The nanobody (VHH) described here covers a patch of helices and loops on a TfoX/Sxy family protein from Chloroflexota, whose sequence may be just one domain. The helices present lysines, a serine, a methionine and alanines, and one loop carries a tryptophan, a tyrosine and an aspartate side by side. All structures and effects on binding below are a model's predictions, and none has been measured.

Target sequence: MRGDLVKLRNIGAKSAAKLADIGVTSSSQLAEMGAVEAYRRLRSQRDVNIAMLWALQGALLDLPWYDLPPDIKQALLDELAEQPSAPDAQF

Starting nanobody: QVQLAESGGGLVQPGGSLRLSCSASGGDFDFDLVGWYRQAPGKQRELVASIPKSDGGRTNYADSVKGRFTISRDNVEKRVYLEMNNLKPEDTAVYYCNARDPFDSYWGQGTQVTVSS

Predicted starting complex, target first:
Amino acid sequence: MRGDLVKLRNIGAKSAAKLADIGVTSSSQLAEMGAVEAYRRLRSQRDVNIAMLWALQGALLDLPWYDLPPDIKQALLDELAEQPSAPDAQF
Amino acid sequence: QVQLAESGGGLVQPGGSLRLSCSASGGDFDFDLVGWYRQAPGKQRELVASIPKSDGGRTNYADSVKGRFTISRDNVEKRVYLEMNNLKPEDTAVYYCNARDPFDSYWGQGTQVTVSS
């Protein structure tokens, strides 16, 4: 049985399975982790591209990944360029 | 692995009509976005029309084809269509079917459309 992740826009069975591999199995867990950190963890397992970052943020905002506003994309890229400052804050 | 194949291209006179079809095989047809692109000689490939998988059925069309072309998809039969009416010489191009989600992007081999008197 799939959790509530697949009810989010942009998130289907393939994405939900990959999120489960990094410990994210609910929409509240995705919201707490945030799109950038989730993307970093997915990318460390390979086989993801930047569209996945758009999809994760779009899921949290209820926006389609292919139409994510440019200012939101830039904010995500700026955050992605930063390094985590506190290990416990990752979760 | 999904494979896409286009058909329905050909030679037509200005003002004529064609219907392009794109069939998918080898997997689920559960892509977020499907569409048609075209590439004329000496030009870059450009979006012609795209249609999302669900919800309000919001389609996008290049300005040059609005009102003349209609995109549709049939997820049960795993097909994408492009109805092209009132064709003009500038519509001459190879037309490609594309299917995408955040992890995957697939292209067909293309079908030639030639509009000439």

Numbering runs sequentially along each chain. Mutations are always in the nanobody, and each variant is built on and compared with the current lead, initially the starting design.

The first variant is p.Pro52Val/p.Phe103Leu. Pro52 in CDR2 rests on target Tyr66, and Phe103 in CDR3 lies against target Ser15, Lys18, Val48 and Met52. The variant ranks higher and becomes the current lead. Val52 keeps the Tyr66 contact, Leu103 trades Val48 for target Lys14, and the binder's Leu33 shifts from Tyr66 to target Trp65. Aliphatic side chains seem acceptable at both sites, though neither mutation can take sole credit.

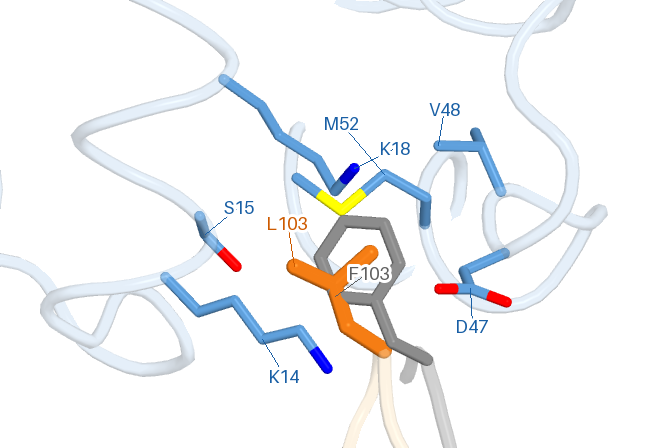
The p.Phe103Leu site near target Lys14, Ser15, Lys18 and Met52, with the old side chain gray, the new one orange and target residues blue. Dashes in these pictures mark polar contacts in a single prediction; the text follows the consensus of the predictions, so the two can differ.

In p.Asp32Tyr/p.Leu33Val/p.Val52Tyr/p.Asp101Ser, all the replaced residues meet the target's aromatic pair. Asp32 in CDR1 hydrogen-bonds to Trp65 and touches both rings, Leu33 leans on Trp65, Val52 on Tyr66, and Asp101 grazes Trp65. Computed binding goes down sharply, and the model cannot place the nanobody reliably. Two added tyrosines may crowd the target's rings.

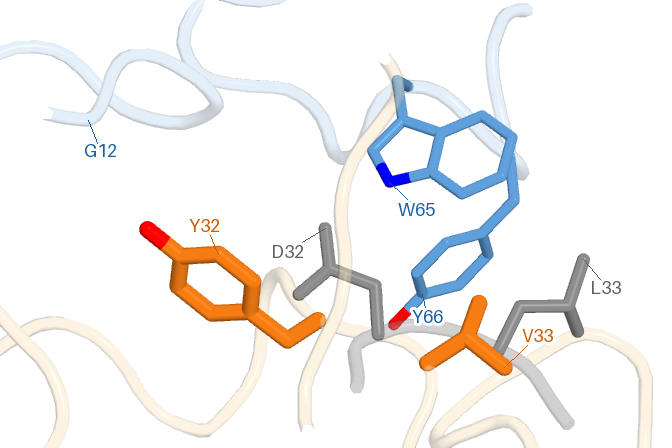
The mutations p.Asp32Tyr and p.Leu33Val beside target Trp65 and Tyr66.

The variant p.Leu33Phe/p.Arg58Asn replaces the leucine on target Trp65 and a CDR2 arginine that forms a salt bridge with target Asp67. The result is a large predicted loss, with no dependable binding geometry. Neutral asparagine cannot supply the ion pair, and phenylalanine may fit poorly beside Trp65.

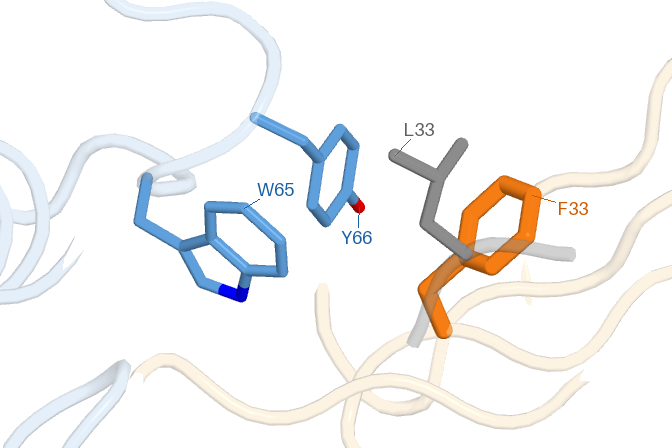
The p.Leu33Phe site with target Trp65 and Tyr66.

With p.Asp101Tyr/p.Pro102Met, CDR3 changes at Asp101, which only brushes target Trp65, and Pro102, which sits against target Ala55 and Trp65. This variant ranks far lower, and its placement is uncertain. A bulky ring next to a newly flexible position might reshape the loop.

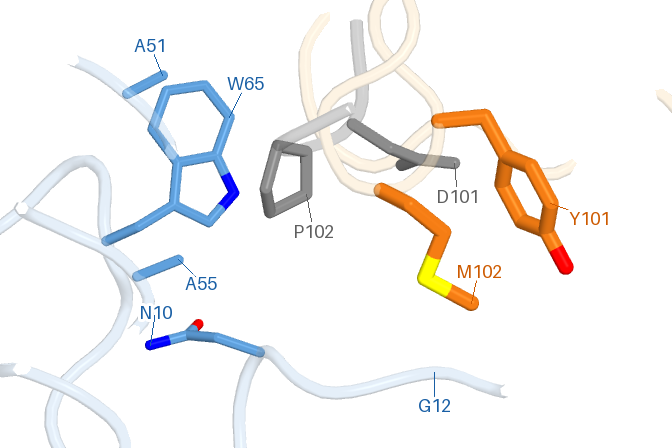
The mutations p.Pro102Met and p.Asp101Tyr near target Ala51, Ala55 and Trp65, with the variant laid onto the earlier design's pose.

The same CDR3 pair changes in p.Val52Leu/p.Lys53Arg/p.Asp101Tyr/p.Pro102Ile, along with Val52 on target Tyr66 and Lys53, which has no stable contact. The modelled interface deteriorates severely, leaving no trustworthy arrangement. Tyr101 is common to this variant and the previous one, making it a suspect, although both also remove the proline.

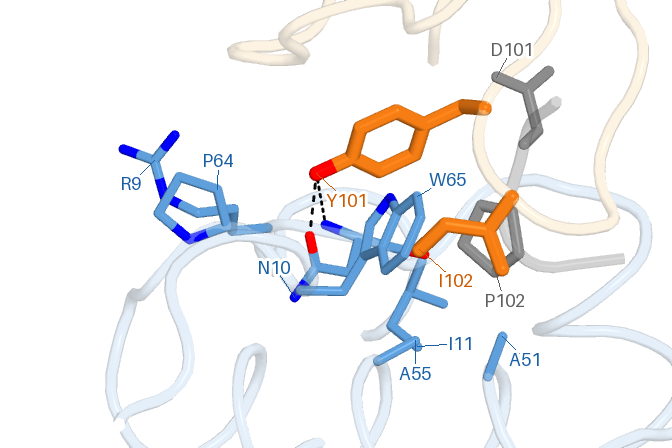
The mutations p.Pro102Ile and p.Asp101Tyr near target Ala51, Ala55, Pro64 and Trp65.

Next comes p.Val34Thr/p.Ser105Asn, at CDR1 and CDR3 positions that make no lasting contact with the target. Computed binding goes up, and this becomes the current lead. Neither new residue engages the target, but the binder's Pro102 now also reaches target Met52. The contacts explain little here, and the effect may come through loop positioning.

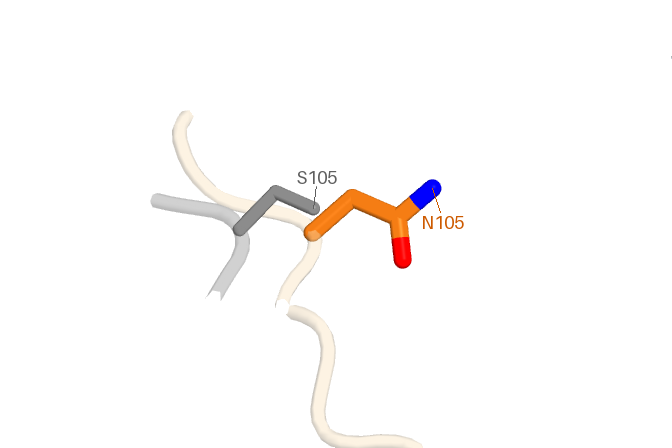
The p.Ser105Asn site, with no target residue close enough to be drawn.

The variant p.Asp32Thr/p.Arg100Gln alters Asp32, the hydrogen-bond partner of target Trp65, and Arg100 in CDR3, which lies against the same tryptophan. It is expected to reduce affinity greatly. Thr32 still touches target Trp65 and Tyr66 but lacks the hydrogen bond, while Gln100 only skims target Ala51 and Trp65. A looser hold on the tryptophan is the likely cause.

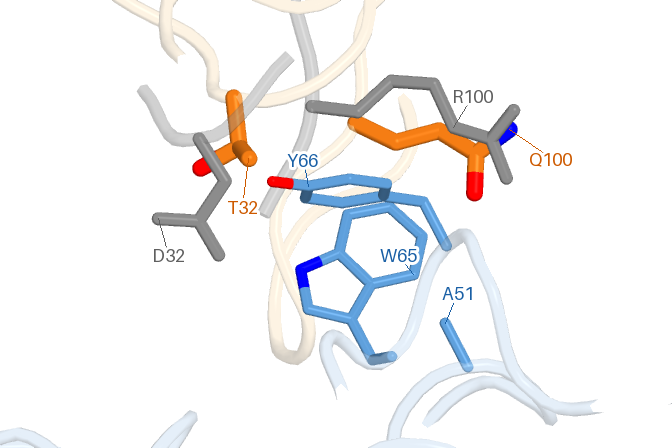
The mutations p.Asp32Thr and p.Arg100Gln with target Ala51, Trp65 and Tyr66.

In p.Thr34Val/p.Val52Pro/p.Arg100Met/p.Leu103Phe, three positions return to their starting residues and Arg100 becomes methionine. Thr34 has no regular contact, Val52 touches target Tyr66, Arg100 target Trp65, and Leu103 target Lys14, Lys18 and Met52. The variant ranks much lower and has no well-defined docking position. Undoing earlier gains probably contributes, so the methionine cannot be judged separately.

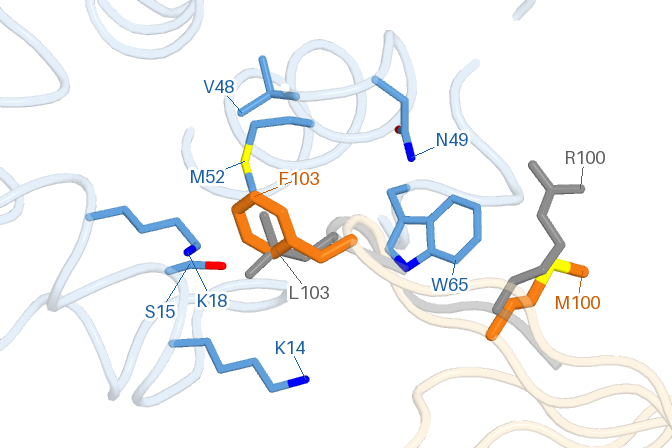
The mutations p.Leu103Phe and p.Arg100Met near target Lys14, Lys18, Met52 and Trp65.

The combination p.Asp32Val/p.Asp55Met/p.Arg58Asn/p.Pro102Leu spans all three CDRs. Asp32 and Asp55 hydrogen-bond to target Trp65 and Tyr66 respectively, Arg58 pairs with target Asp67, and Pro102 touches target Met52, Ala55 and Trp65. A steep predicted loss follows, and the model settles on no convincing complex. Removing several polar anchors plausibly outweighs any relief of the repulsion between Asp55 and target Asp67.

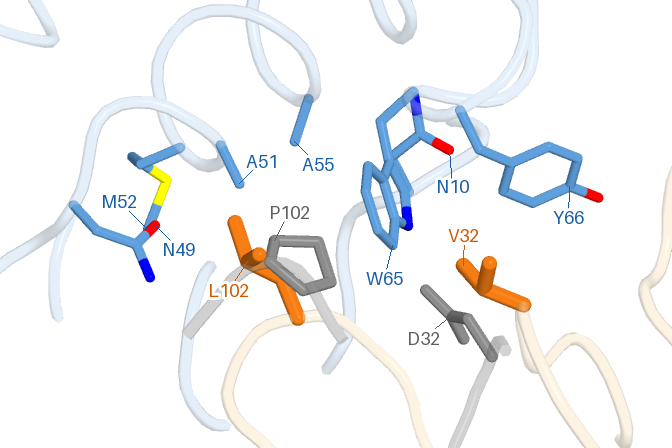
The mutations p.Pro102Leu and p.Asp32Val near target Met52, Ala55, Trp65 and Tyr66.

In p.Ser54Asp/p.Asp55Pro/p.Arg100Lys/p.Leu103Trp, the outgoing Ser54 and Asp55 both hydrogen-bond to target Tyr66, Arg100 rests on target Trp65, and Leu103 meets target Lys14, Lys18 and Met52. The variant ranks lower. Asp54 and Lys100 preserve their positions' contacts, and Trp103 spreads further, to target Arg46 and Val48, while hydrogen-bonding to target Ser15. Pro55, however, lets go of Tyr66, which may cost more than the larger ring adds.

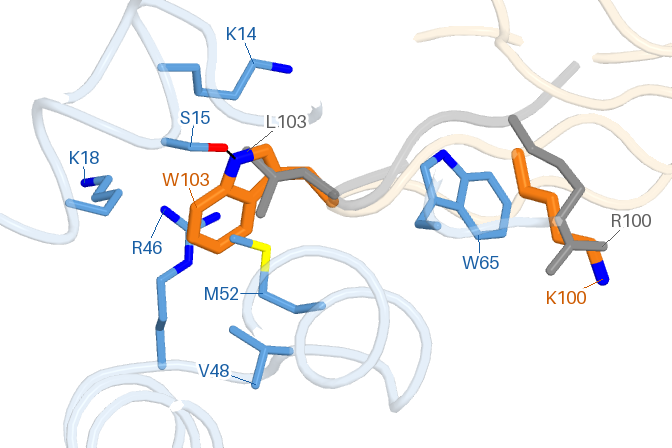
The mutations p.Leu103Trp and p.Arg100Lys near target Ser15, Lys18, Arg46, Met52 and Trp65.

The pair p.Asp101Arg/p.Leu103Ile changes the aspartate at the edge of target Trp65 and the leucine against target Lys14, Lys18 and Met52. Computed binding falls a long way, and the nanobody's position becomes unclear. A positive charge may be unwelcome near the target's lysines, or the branching of isoleucine may suit the loop poorly.

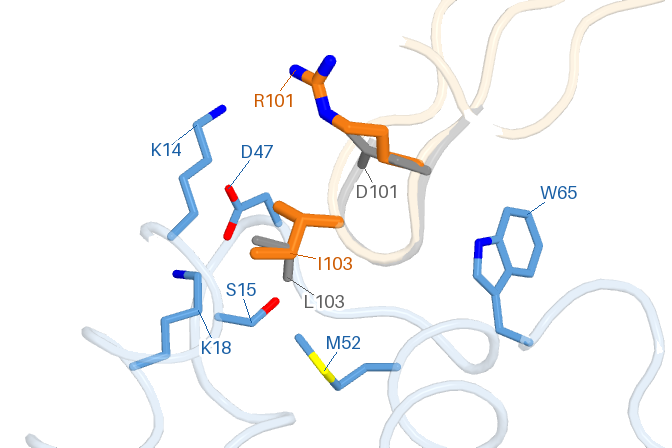
The mutations p.Leu103Ile and p.Asp101Arg near target Lys14, Lys18, Met52 and Trp65.

The variant p.Leu33His/p.Ser54Tyr/p.Asp55Tyr/p.Pro102Arg replaces Leu33 on target Trp65, the serine and aspartate bonded to target Tyr66, and Pro102 on target Met52, Ala55 and Trp65. The modelled interface deteriorates badly, with no credible placement. Tyrosines are probably too long to reproduce the CDR2 hydrogen bonds, and arginine brings charge to a largely nonpolar spot.

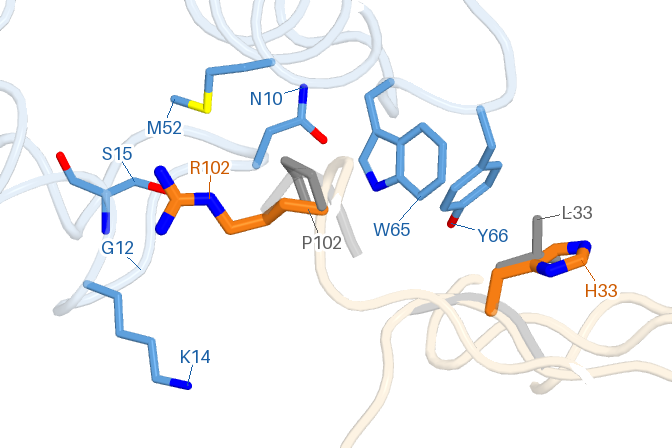
The mutations p.Pro102Arg and p.Leu33His near target Met52, Trp65 and Tyr66, with the variant laid onto the earlier design's pose.

In p.Phe29Leu/p.Asp55Glu/p.Arg100Glu/p.Leu103Trp, the old Phe29 in CDR1 has no persistent contact, Asp55 bonds to target Tyr66, Arg100 touches target Trp65, and Leu103 lies on target Lys14, Lys18 and Met52. The set is expected to enhance affinity and becomes the current lead. Glu55 retains the Tyr66 bond, while Glu100 touches target Ala51 and Trp65 and hydrogen-bonds to target Asn49. Trp103 adds target Val48 and a hydrogen bond to target Ser15, and backbone hydrogen bonds link both Asp101 and Trp103 to Asn49. Since Trp103 also appears in a lower-ranking variant, the gain probably depends on the combination, with CDR3 fastened to Asn49 and CDR2 still holding Tyr66.

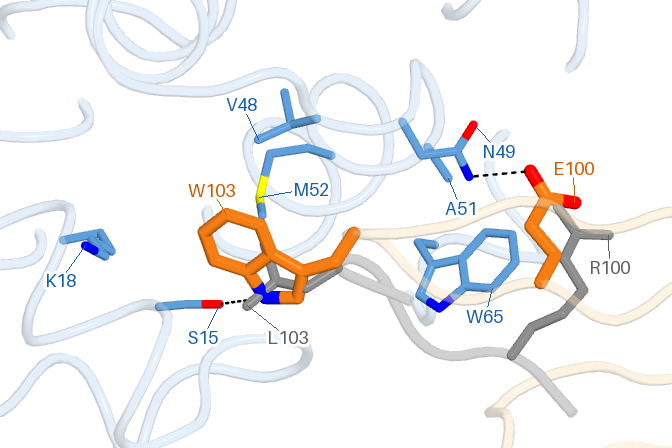
The mutations p.Leu103Trp and p.Arg100Glu with target Ser15, Lys18, Asn49, Met52 and Trp65.

The variant p.Pro102Met/p.Asp104Ser replaces Pro102, which touches target Met52, Ala55 and Trp65 and shares a backbone hydrogen bond with Met52, and Asp104, which scarcely reaches target Asn49. Computed binding is essentially unchanged, so the current lead stays. Met102 covers the same residues and bonds to the Asn49 backbone instead, while Ser104 remains marginal. Glu55 settles against target Tyr66, but Trp103 loses its bonds to target Ser15 and Asn49. These shifts seem to cancel, and proline is evidently replaceable in this setting.

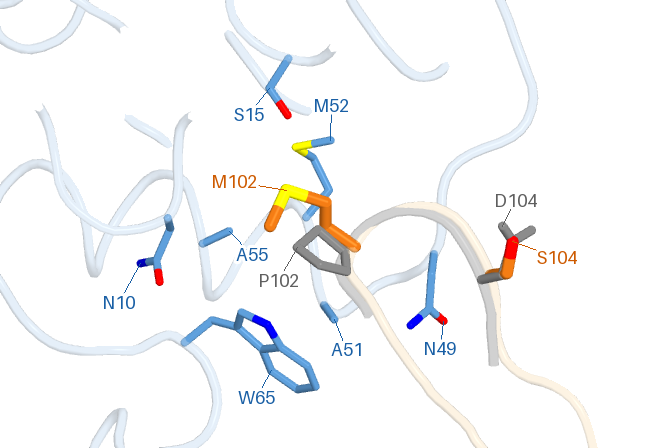
The mutations p.Pro102Met and p.Asp104Ser near target Asn49, Met52, Ala55 and Trp65.

With p.Ser54Ile/p.Arg58Glu, CDR2 changes at the serine bonded to target Tyr66 and the arginine paired with target Asp67. The predicted loss is large, and no reliable complex emerges. Isoleucine has no hydroxyl to offer, and glutamate would likely turn attraction to Asp67 into repulsion.

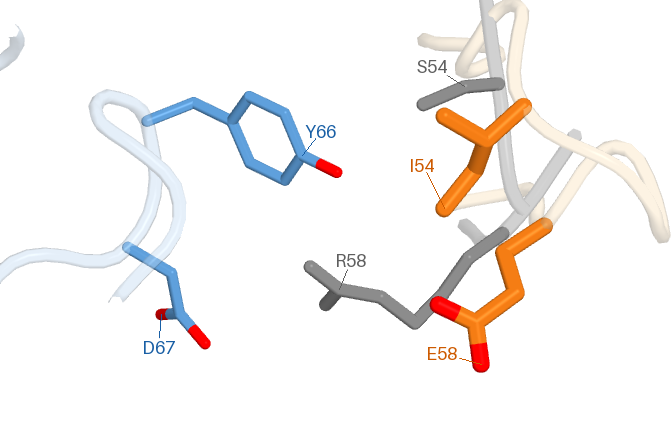
The mutations p.Arg58Glu and p.Ser54Ile facing target Tyr66 and Asp67.

In p.Glu100Tyr/p.Asp101Ser, both outgoing residues hydrogen-bond to target Asn49, and Glu100 also touches target Ala51 and Trp65. The variant ranks lower. Ser101 keeps the backbone bond, and Tyr100 lies against all three target residues but bonds to the Ala51 backbone instead of Asn49. Glu55 loses its bond to target Tyr66, while Pro102 loses its bond to target Met52 and slides from target Ala55 toward Ala51. The ring may be nudging the binder out of register.

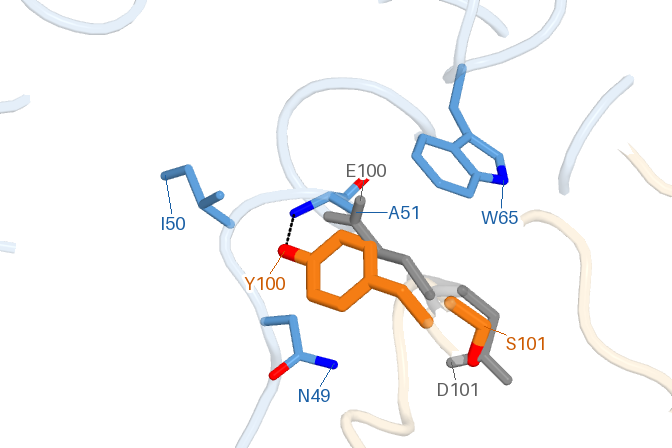
The mutations p.Glu100Tyr and p.Asp101Ser near target Asn49, Ala51 and Trp65.

The best design overall carries p.Phe29Leu/p.Val34Thr/p.Pro52Val/p.Asp55Glu/p.Arg100Glu/p.Phe103Trp/p.Ser105Asn. It ranks far higher than the starting nanobody, and its predicted interface is of moderate confidence.

Final nanobody: QVQLAESGGGLVQPGGSLRLSCSASGGDLDFDLTGWYRQAPGKQRELVASIVKSEGGRTNYADSVKGRFTISRDNVEKRVYLEMNNLKPEDTAVYYCNAEDPWDNYWGQGTQVTVSS

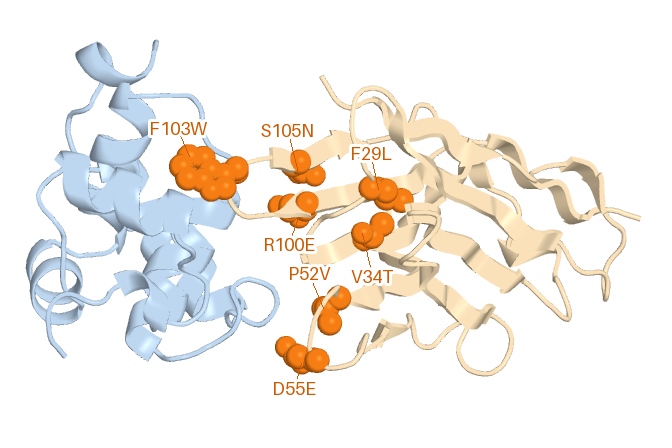
The whole final complex, with the target pale blue, the binder pale orange and side chains that differ from the start shown as orange spheres.

The predictions favor a binder that holds both the target's aromatic loop and the neighboring helical surface, although no mutation is tested alone. Around target Trp65, they prefer Asp32 as a hydrogen-bond acceptor and Leu33 for nonpolar contact. At target Tyr66, they prefer a compact Val52 and polar partners such as Ser54 and Glu55, with the positive Arg58 facing target Asp67. In CDR3, they favor Glu100 bonded to target Asn49, aspartate at 101, nonpolar proline or methionine at 102, and Trp103 across target Lys14, Ser15, Lys18, Val48 and Met52.

The changes to avoid are those seen only in predicted losses: replacing Asp32 or Arg58, adding aromatic bulk at 32, 33, 52, 54, 55, 100 or 101, and putting arginine at 101 or 102. Wider coverage at 103 appears to pay only while the surrounding hydrogen bonds are kept.